How do you grip a protein surface that is mostly greasy, with a few polar groups scattered through it? A binder has to cover the hydrophobic side chains closely, and any polar group it buries along the way needs a partner. That is the problem posed by this site on a Toll/interleukin-1 receptor domain-containing protein from Acidobacteriota.

Target sequence: MVGKKKVTERYMSYRIFISSAQGDGDLARDLAKRLEKAGLEVLMPAESPGENVVAKINSNLRKADEVIVIFTNNSIDSKSLLFEMGAATSLEKQVTPIIQGVEPEKLPMLIKQMEYVRYSDLERYISKLKQRANVSSEAA

Starting design, a 66-residue minibinder: SAEEEFLSIARAFVRKARRNAEGIEDEEELEELNEELKEALLYMAKGFGVPLDDDSARELVREFAQ

Folding the sequences together gives this model.
Amino acid sequence: MVGKKKVTERYMSYRIFISSAQGDGDLARDLAKRLEKAGLEVLMPAESPGENVVAKINSNLRKADEVIVIFTNNSIDSKSLLFEMGAATSLEKQVTPIIQGVEPEKLPMLIKQMEYVRYSDLERYISKLKQRANVSSEAA
Amino acid sequence: SAEEEFLSIARAFVRKARRNAEGIEDEEELEELNEELKEALLYMAKGFGVPLDDDSARELVREFAQ
């Protein structure tokens, strides 16, 4: 009875971090439940008083394979979400804005130029996520 | 250092945003993008405790956009 190899499930896991503004937490939790139901691992932000933005960048963003940033009319002007997008970009993560309820012409120019996903198209996006997660697992 | 981390994130963010925007021909749209980037850099700098004013932020956007 020799050498059970390390549990490979953590190396085959595709981790998704969901970033959202204060006030959009219910939407973020609903998205997380849908992703988990589809078999994807979701990292949720730790909301701790006194923790600074740098600590959040170092913990969850580094663990993630893909970062979802949720924009609504409540948060479309949020600079902290743009900051988290920048941090994810600097770590070379896949970044996907998900848009709920914002008219295209009201999106910031920066978001208009990205391949964003409308929440109404979420099922198609989840299918693509599962394909990326499967390829990542096989490449490991 | 906090300044090095800020600059690394800011550079990556500006360069990615400008690559995404390679198709923009309208000067007003490019200026709108650059203004959004400047405001993001000001916010990022504040988060790291790095002093940054408007003119310096505009300069960083211009520099990193090359």
């Amino acid at each position: 009875m020799v050498g059970k190899k390390k549990v490979t499930e953590r190396y085959m896991s595709y981790r998704i971090f969901i970033s959202s503004a204060q006030g959009d937490g219910d939407l973020a939790r609903d998205l997380a439940k849908r992703l988990e139901k589809a078999g994807l691992e979701v990292l949720m932000p730790a909301e701790s008083p006194g923790e600074n933005v740098v600590a959040k960048i170092n913990s969850n963003l580094r663990k993630a394979d893909e970062v979802i940033v949720i924009f609504t009319n409540n948060s479309i002007d949020s600079k902290s979400l743009l900051f988290e997008m920048g941090a994810a970009t600097s770590l070379e993560k896949q970044v996907t804005p998900i848009i709920q309820g914002v008219e295209p012409e009201k999106l910031p120019m920066l978001i208009k130029q990205m391949e964003y996903v409308r929440y109404s198209d979420l099922e198609r996006y989840i299918s693509k996520l599962k394909q990326r997660a499967n390829v990542s697992s096989e490449a490991a | 250092s906090a300044e090095e981390e800020f600059l690394s994130i800011a550079r990556a963010f500006v360069r990615k945003a400008r690559r995404n925007a390679e198709g923009i021909e309208d000067e007003e749209e490019l200026e709108e993008l650059n203004e959004e980037l400047k405001e993001a850099l000001l916010y990022m700098a504040k988060g790291f405790g790095v002093p940054l004013d408007d003119d310096s932020a505009r300069e960083l956007v211009r520099e990193f956009a090359q």

All structures here are computational predictions, and every outcome is calculated from the modelled interface rather than measured.

The binder lays two helices across the site. The first brings Ile9, Ala12 and Phe13 to the target helix running from Leu82 to Ser90. The second sets Tyr43, Met44 and Phe48 around the target's Phe83, and Leu33, Glu36 and Leu37 by the target's Met109 and Leu110. Each round makes a few swaps in the template, the best design so far, and is compared with it. Swaps always refer to binder residues.

Round 1 makes Phe13Gln + Glu29Asn + Leu37Arg + Glu39Arg, and predicted affinity falls sharply. The model cannot place this variant with confidence. In the template, the binder's Phe13 covers the target's Leu82, Met85, Gly86 and Leu110, and its Leu37 also leans on that last leucine. Putting an amide and a charge on such an oily patch is a plausible cause, though the swaps cannot be judged separately.

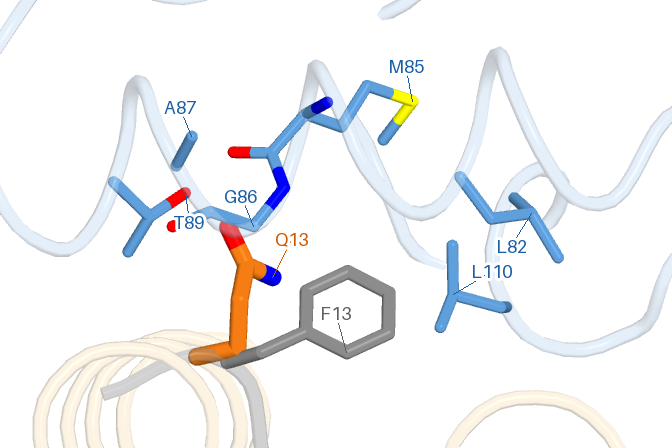
Phe13Gln laid onto the earlier pose near Leu82, Met85, Gly86 and Leu110, with the old side chain gray, the new one orange and target residues blue. In every panel, a dashed line is a polar contact in that particular model; the discussion ignores those that don't recur across predictions.

With Glu5Gln + Ala12Ser + Glu32His + Met44Ile, round 2 is predicted to bind worse. The new Ser12, His32 and Ile44 keep their predecessors' partners, while Gln5 gives up a marginal touch on the target's Val54. Elsewhere, the binder's Ile9 slips off the target's Phe83, and its Ile24 off Met109. The fit seems to loosen, but the contacts do not single out a cause.

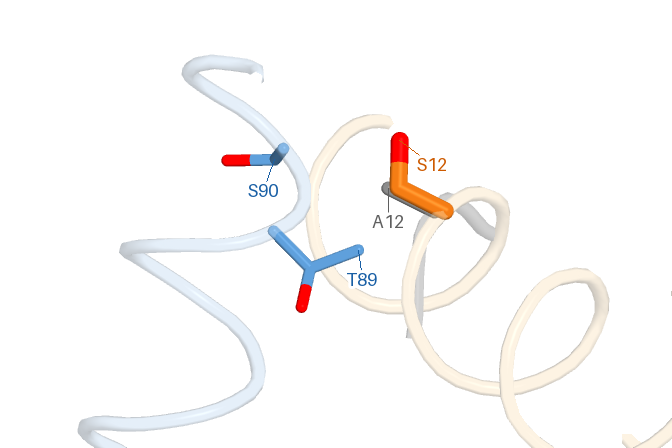
Ala12Ser beside the target's Thr89 and Ser90.

Round 3 tries Ala12Leu + Phe13Val + Lys16Ser + Glu32Leu and is predicted to bind far more weakly. No reliable complex emerges. The binder's small Ala12 normally sits against the target's Thr89 and Ser90, where leucine may be too bulky. Next door, valine is probably too short to cover what the Phe13 ring did.

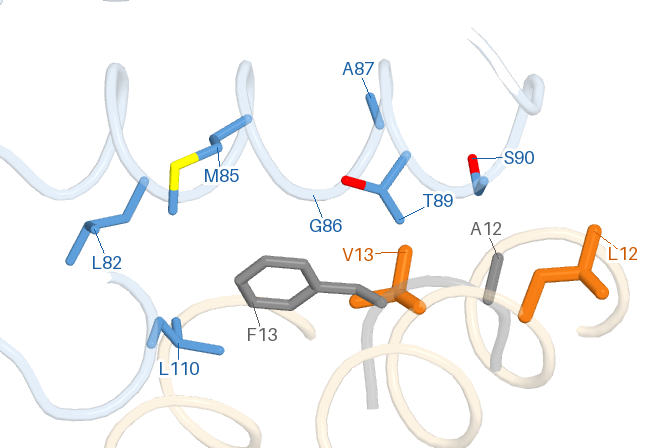
Phe13Val and Ala12Leu along the target's Leu82, Met85, Gly86, Thr89 and Ser90.

Next comes Ala21Gly + Ile24Thr + Glu36His + Leu37Gln, and the modelled interface deteriorates badly. The variant's position on the target becomes uncertain. In the template, the binder's Glu36 hydrogen-bonds to the backbone of the target's Met109 and Leu110. Those residues begin a helix, where exposed NH groups suit a carboxylate. Histidine is unlikely to copy that arrangement, and the swaps at 24 and 37 also take hydrophobic cover from the same corner.

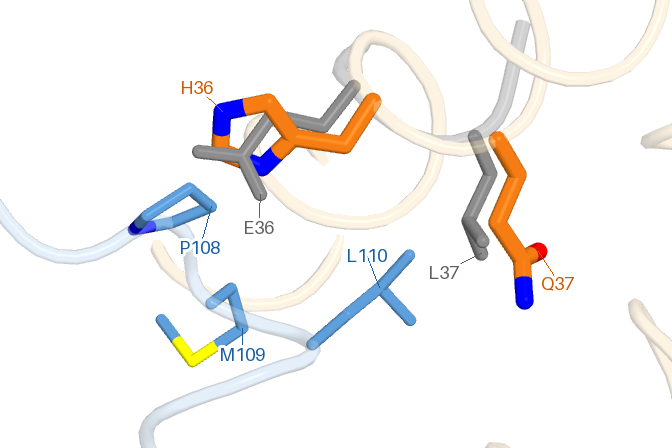
Glu36His and Leu37Gln by the target's Pro108, Met109 and Leu110.

In round 5, Phe13Leu + Asn20Asp + Leu33Tyr + Met44Tyr brings a large fall in predicted affinity. There is no trustworthy pose to inspect. Tyrosines replace the flexible residues that meet the target's Met109, Leu110 and Phe83, and their hydroxyls may find no partners there. The binder also loses its ring at 13, so several explanations compete.

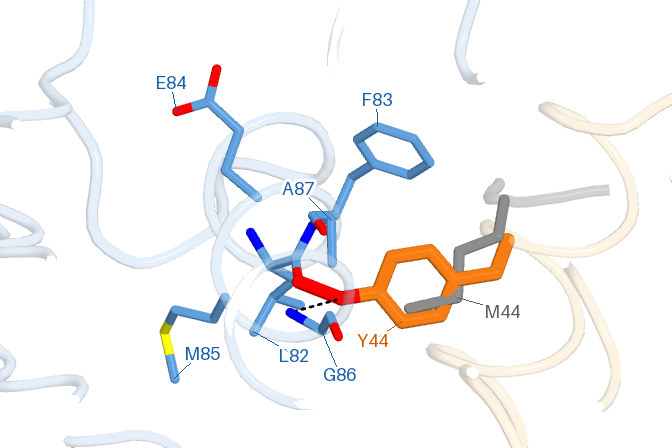
Met44Tyr near the target's Leu82, Phe83 and Gly86.

Round 6 pairs Glu29Arg + Leu37Trp, and the design is predicted to bind much worse. Again the docking is unresolved. The binder's Glu29 lay against the target's Met109, and its Leu37 against Leu110. Tryptophan is hydrophobic too, but may overfill a space that suits leucine. The charge reversal at 29 could also contribute.

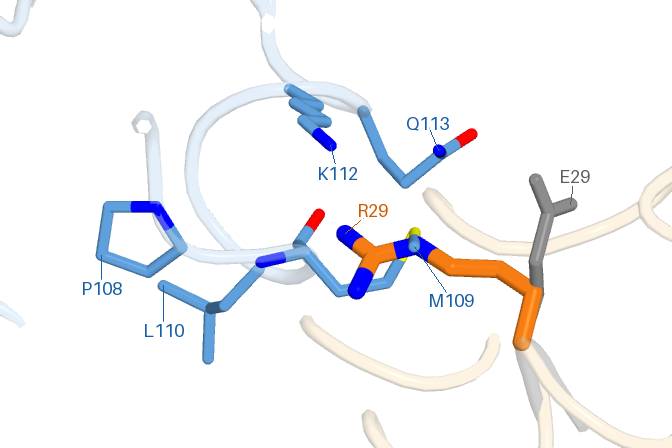
Glu29Arg laid onto the earlier pose, near the target's Met109, Lys112 and Gln113.

Glu5Ala + Phe13Tyr + Glu29Lys + Tyr43Pro follows in round 7, and predicted affinity drops steeply. The model finds no convincing placement. Proline removes the ring that rested on the target's Lys79, Ser80 and Phe83, and it tends to break helices. Tyrosine at 13 adds only a hydroxyl, but that group could land in hydrophobic surroundings.

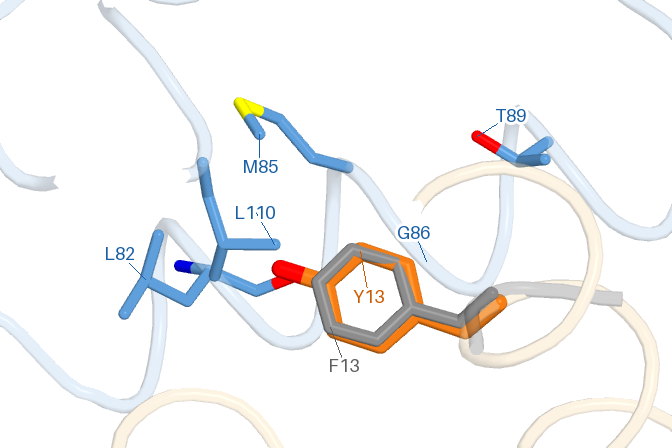
Phe13Tyr among the target's Leu82, Met85, Gly86 and Leu110.

Round 8 introduces Lys16Pro + Glu36Gln + Tyr43Trp + Phe48Tyr, which is predicted to bind far more weakly. The binding geometry is left in doubt. This time a proline interrupts the binder's first helix, opposite the target's Thr89. Glutamine at 36 keeps glutamate's length but trades an accepting oxygen for a donor, probably a poorer match for backbone NH groups. Both aromatics beside the target's Phe83 grow as well.

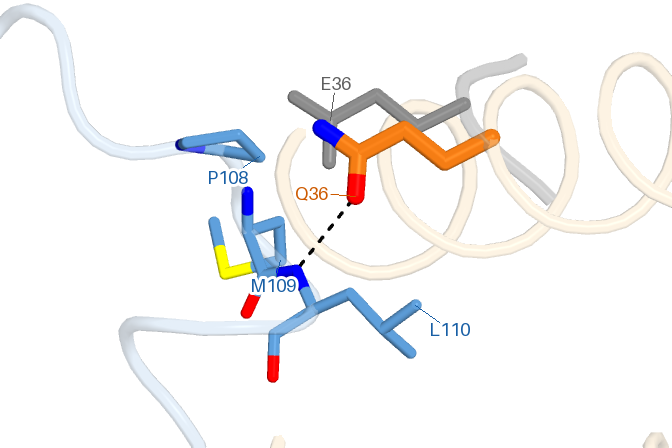
Glu36Gln beside the target's Pro108, Met109 and Leu110.

For Phe13Met + Glu39Asn, in round 9, the modelled interface deteriorates. Met13 still reaches the target's Leu82 and Gly86 but loses Met85 and Leu110, and the binder's Ile24 lets go of the target's Met109. Asn39 packs on the target's Lys79, which the glutamate only grazed, yet the pair is a net loss. A slender hydrophobic chain apparently covers this patch less well than a flat ring.

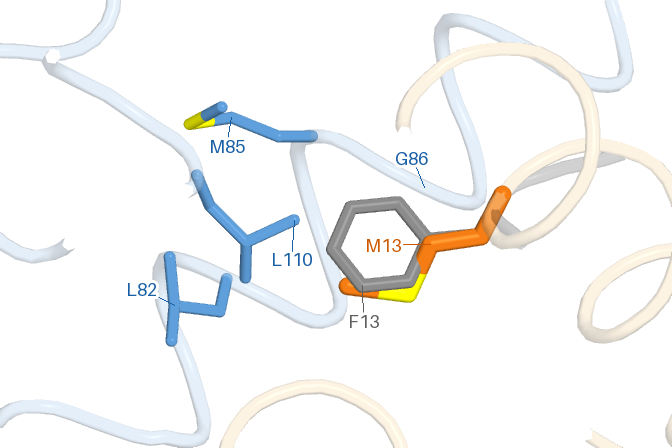
Phe13Met with the target's Leu82, Met85, Gly86 and Leu110.

Round 10 makes Phe13Asn + Leu33Val, and predicted affinity falls a long way. Of the ring's former partners, Asn13 retains only the target's Gly86. Val33 holds the target's Met109 but no longer reaches Leu110, and the binder's Ile9 and Ile24 lose the target's Phe83 and Met109, respectively. Both swaps withdraw from the target's Leu110, which suggests that covering it matters.

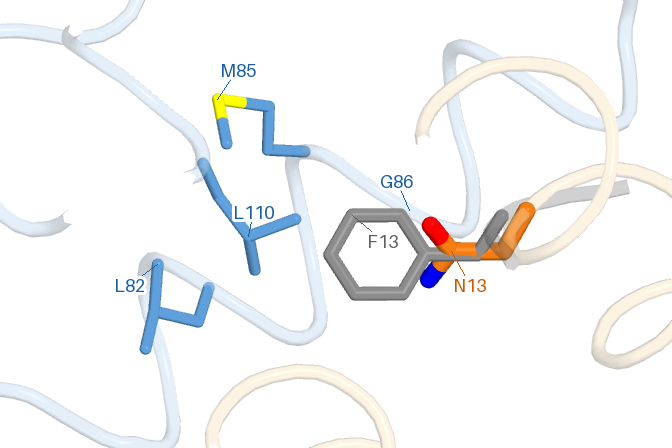
Phe13Asn facing the target's Leu82, Met85, Gly86 and Leu110.

The swaps in round 11 are Ala12Thr + Lys16Leu + Asn20Lys + Glu29Tyr, and the result is predicted to bind much worse. It has no dependable docked structure. The original residues line the edge of the site, along the target's Thr89, Ser90, Gln113 and Met109. Branched threonine may crowd the spot that alanine filled, but the contacts offer no firm explanation.

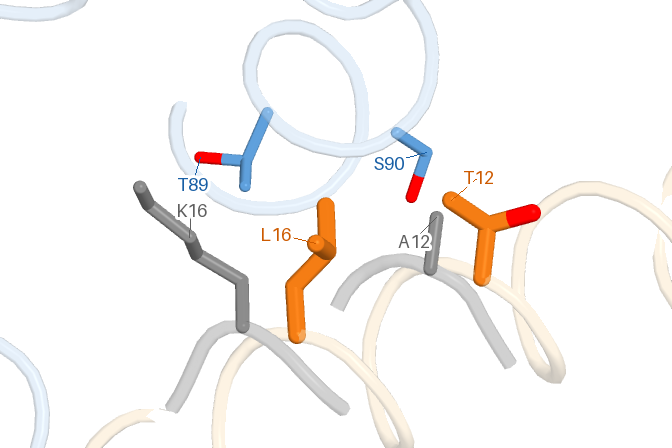
Ala12Thr and Lys16Leu next to the target's Thr89 and Ser90.

Round 12 combines Ile9Gln + Glu29Lys + Ala40Glu + Met44Phe, and the modelled interface deteriorates severely. The model cannot settle where it sits. In the template, the binder's Ile9 and Met44 both touch the target's Phe83, while its Ala40 just brushes Leu82. Burying a charge beside that leucine could be costly, as could reversing the one at 29. A joint result like this cannot condemn each swap.

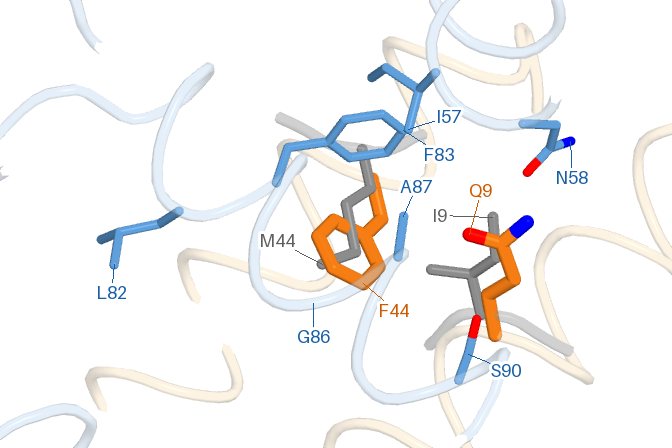
Ile9Gln and Met44Phe around the target's Phe83, Gly86 and Ala87.

With Ser8Asn + Ala40Gln, round 13 is predicted to bind better. Asn8 only skims the target's Ser90, as serine did. Gln40 reaches much farther than alanine, packing on the target's Lys79 and Leu82 and hydrogen-bonding to the Lys79 backbone. It looks like the main contributor, filling space with a neutral side chain whose polar tip finds a partner, though it is not tested alone.

The surrounding fit shifts too. The binder's Ile9 gains the target's Ile57, while its Phe13, Tyr43 and Phe48 lose the target's Met85, Phe83 and Val54, respectively. Both swaps are kept, and this design becomes the template.

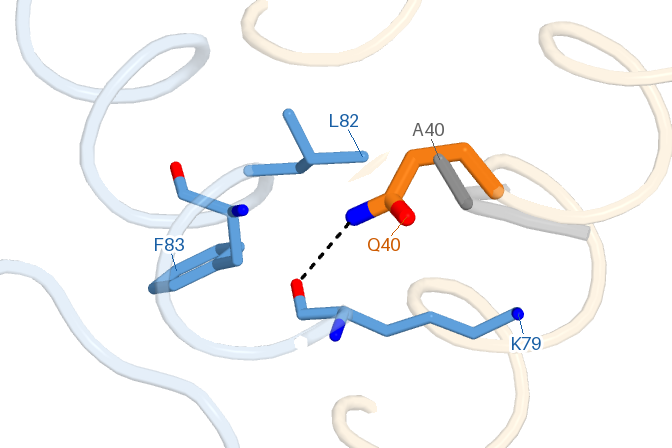
Ala40Gln with the target's Lys79, Leu82 and Phe83.

Round 14 adds Lys16Gln + Glu39Gln, and predicted affinity is essentially unchanged. Gln16 packs on the target's Thr89 as lysine did, and Gln39 remains at the fringe of the target's Lys79. Neither original charge formed a salt bridge across the interface, which may explain why removing them matters so little. The template stays as it is.

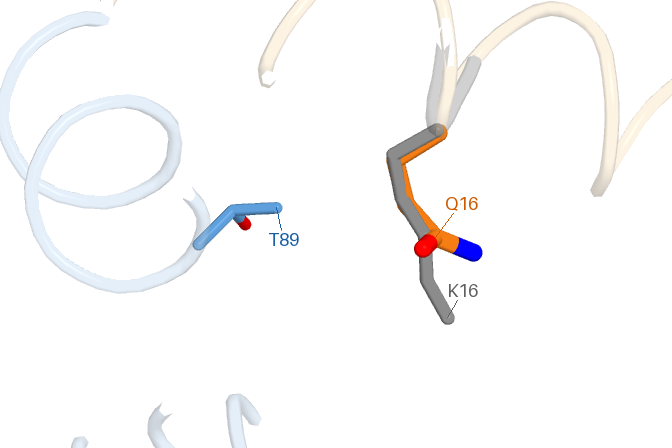
Lys16Gln against the target's Thr89.

Ile9Leu + Ile24Thr, in round 15, is predicted to bind far more weakly. Leu9 keeps the target's Phe83 and picks up Ser90, but abandons Ile57, Gly86 and Ala87. Thr24 hydrogen-bonds to the target's Gln113 while losing the packing on Met109.

Other binder residues rearrange. Gln40 gains a hydrogen bond to the target's Phe83 backbone but stops packing on Lys79, and Ala12 leaves the target's Thr89. Tyr43 regains the target's Phe83, while Phe48 trades it for Val54. The new hydrogen bonds apparently do not repay the lost close packing.

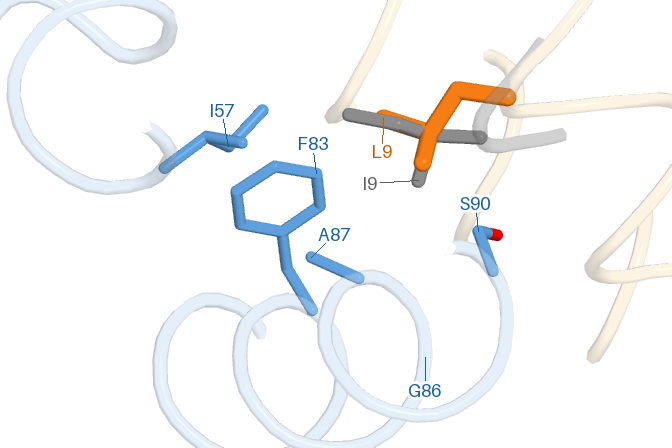
Ile9Leu among the target's Ile57, Phe83, Gly86, Ala87 and Ser90.

Round 16 tests Asn20Tyr + Gly47Val, and predicted affinity falls heavily. No credible arrangement of the two chains is found. The binder's Asn20 rested on the target's Gln113, where a large ring may not fit, and its Gly47 lay just within reach of the target's Val54 and Ala55. Which enlargement does the harm is unclear.

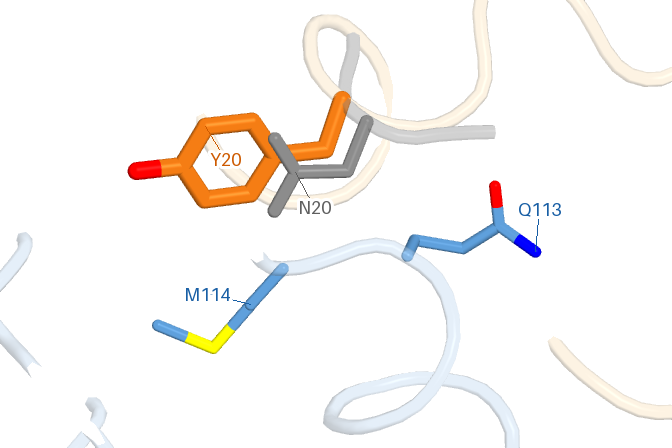
Asn20Tyr near the target's Gln113 and Met114.

In round 17, Ala12Gly + Lys16Arg + Glu36Gln + Gln40Arg is predicted to bind much worse. The binder moves to another part of the target. Arg16 makes a salt bridge with the target's Asp65 but sits close to its like-charged Arg15. Gln36 now packs on the target's Thr8 and Met12, and Arg40 on its Met12, Ala133 and Asn134. Both residues that bonded to backbone at the original site have been replaced, which plausibly explains the move.

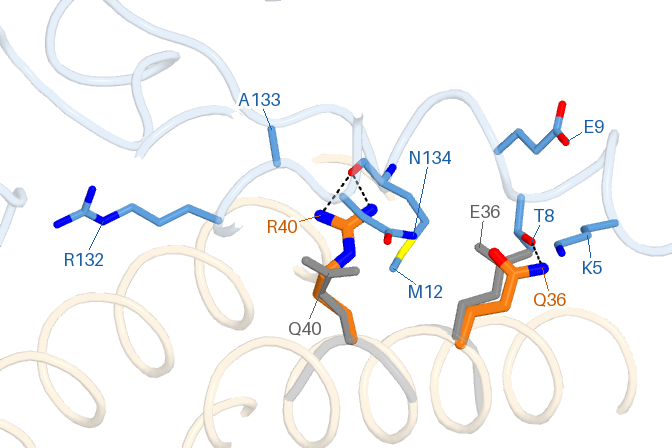
Gln40Arg and Glu36Gln, with the old binder laid onto the new pose, near the target's Thr8, Met12, Ala133 and Asn134.

Round 18 brings Ala12Leu + Ala21Glu + Glu36Met + Gln40Lys, and the modelled interface deteriorates greatly. The prediction commits to no pose. Methionine cannot reproduce the hydrogen bonds of the binder's Glu36, and lysine at 40 would put a positive charge near the target's Lys79. Leucine may once more crowd position 12.

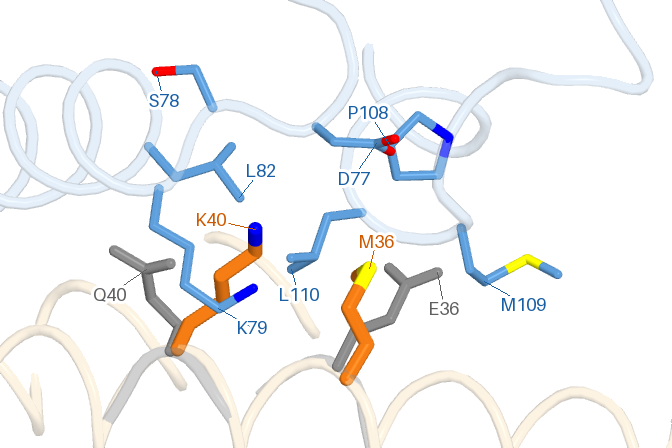
Gln40Lys and Glu36Met laid onto the earlier pose, by the target's Lys79, Leu82, Met109 and Leu110.

Round 19 makes Ile9Gln + Lys16Gln + Met44Phe + Gly47Ile, and the design is predicted to bind more tightly. Gln9 gives up the target's Ile57 but keeps Phe83, Gly86 and Ala87, adds Ser90 and hydrogen-bonds to the Phe83 backbone. Phe44 takes over methionine's contact with the target's Phe83, and Ile47 joins it there, where glycine had no side chain to offer. The binder's Tyr43 returns to that ring too, its Phe48 recovers the target's Val54, and its Gln16 stays on Thr89.

Fuller enclosure of the target's Phe83 is the likely benefit, although no single swap can claim it. Ile9Gln and Met44Phe also appeared in round 12, so that loss probably came from their companions or the earlier template. All four swaps are carried forward.

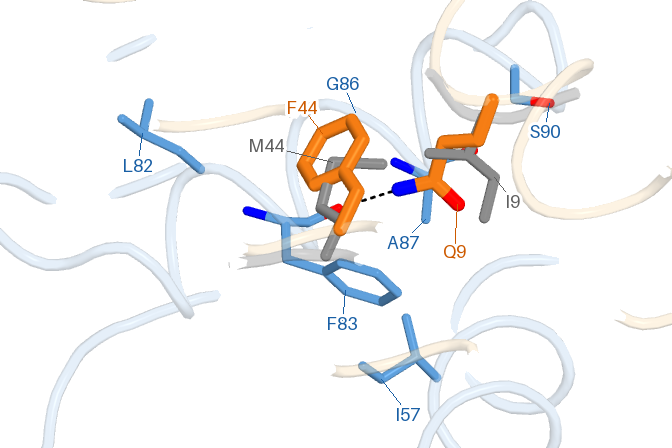
Ile9Gln and Met44Phe around the target's Phe83, Gly86, Ala87 and Ser90.

The round 19 design is the best overall. It carries Ser8Asn + Ile9Gln + Lys16Gln + Ala40Gln + Met44Phe + Gly47Ile, has a confidently modelled interface, and is predicted to bind far better than the starting design.

Final sequence: SAEEEFLNQARAFVRQARRNAEGIEDEEELEELNEELKEQLLYFAKIFGVPLDDDSARELVREFAQ

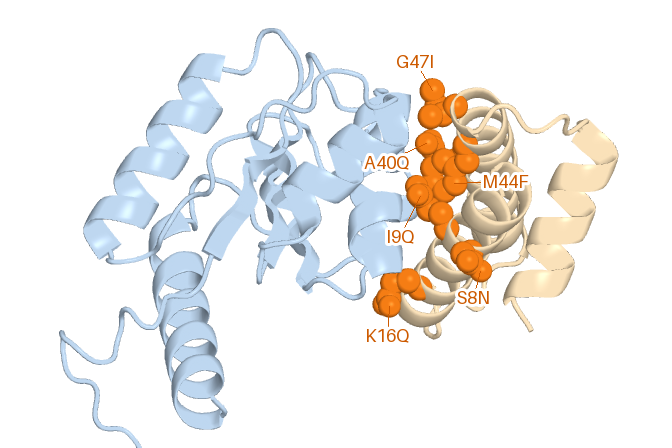
The final complex, with the target pale blue, the binder pale orange and side chains that differ from the start as orange spheres.

What does this target want? The predictions favor close hydrophobic cover in two places. Around the target's Phe83, that means aromatic and aliphatic side chains, here the binder's Tyr43, Phe44, Ile47 and Phe48. Around the target's Met109 and Leu110, it means aliphatic residues like Ile24, Leu33 and Leu37, together with Phe13, whose ring also lies over the target's Gly86. Every variant that replaces that phenylalanine is predicted to bind worse, although each carries other swaps.

Within the interface, the predictions favor polar side chains that reach the target's backbone: glutamate at binder position 36 for Met109 and Leu110, glutamine at 40 for Lys79, and glutamine at 9 for Phe83. Position 12 seems best left as alanine, while 16 accepts lysine or glutamine. They argue against charges at 37 or 40, prolines within the helices, and shortening the hydrophobic residues that cover the target's Met109 and Leu110.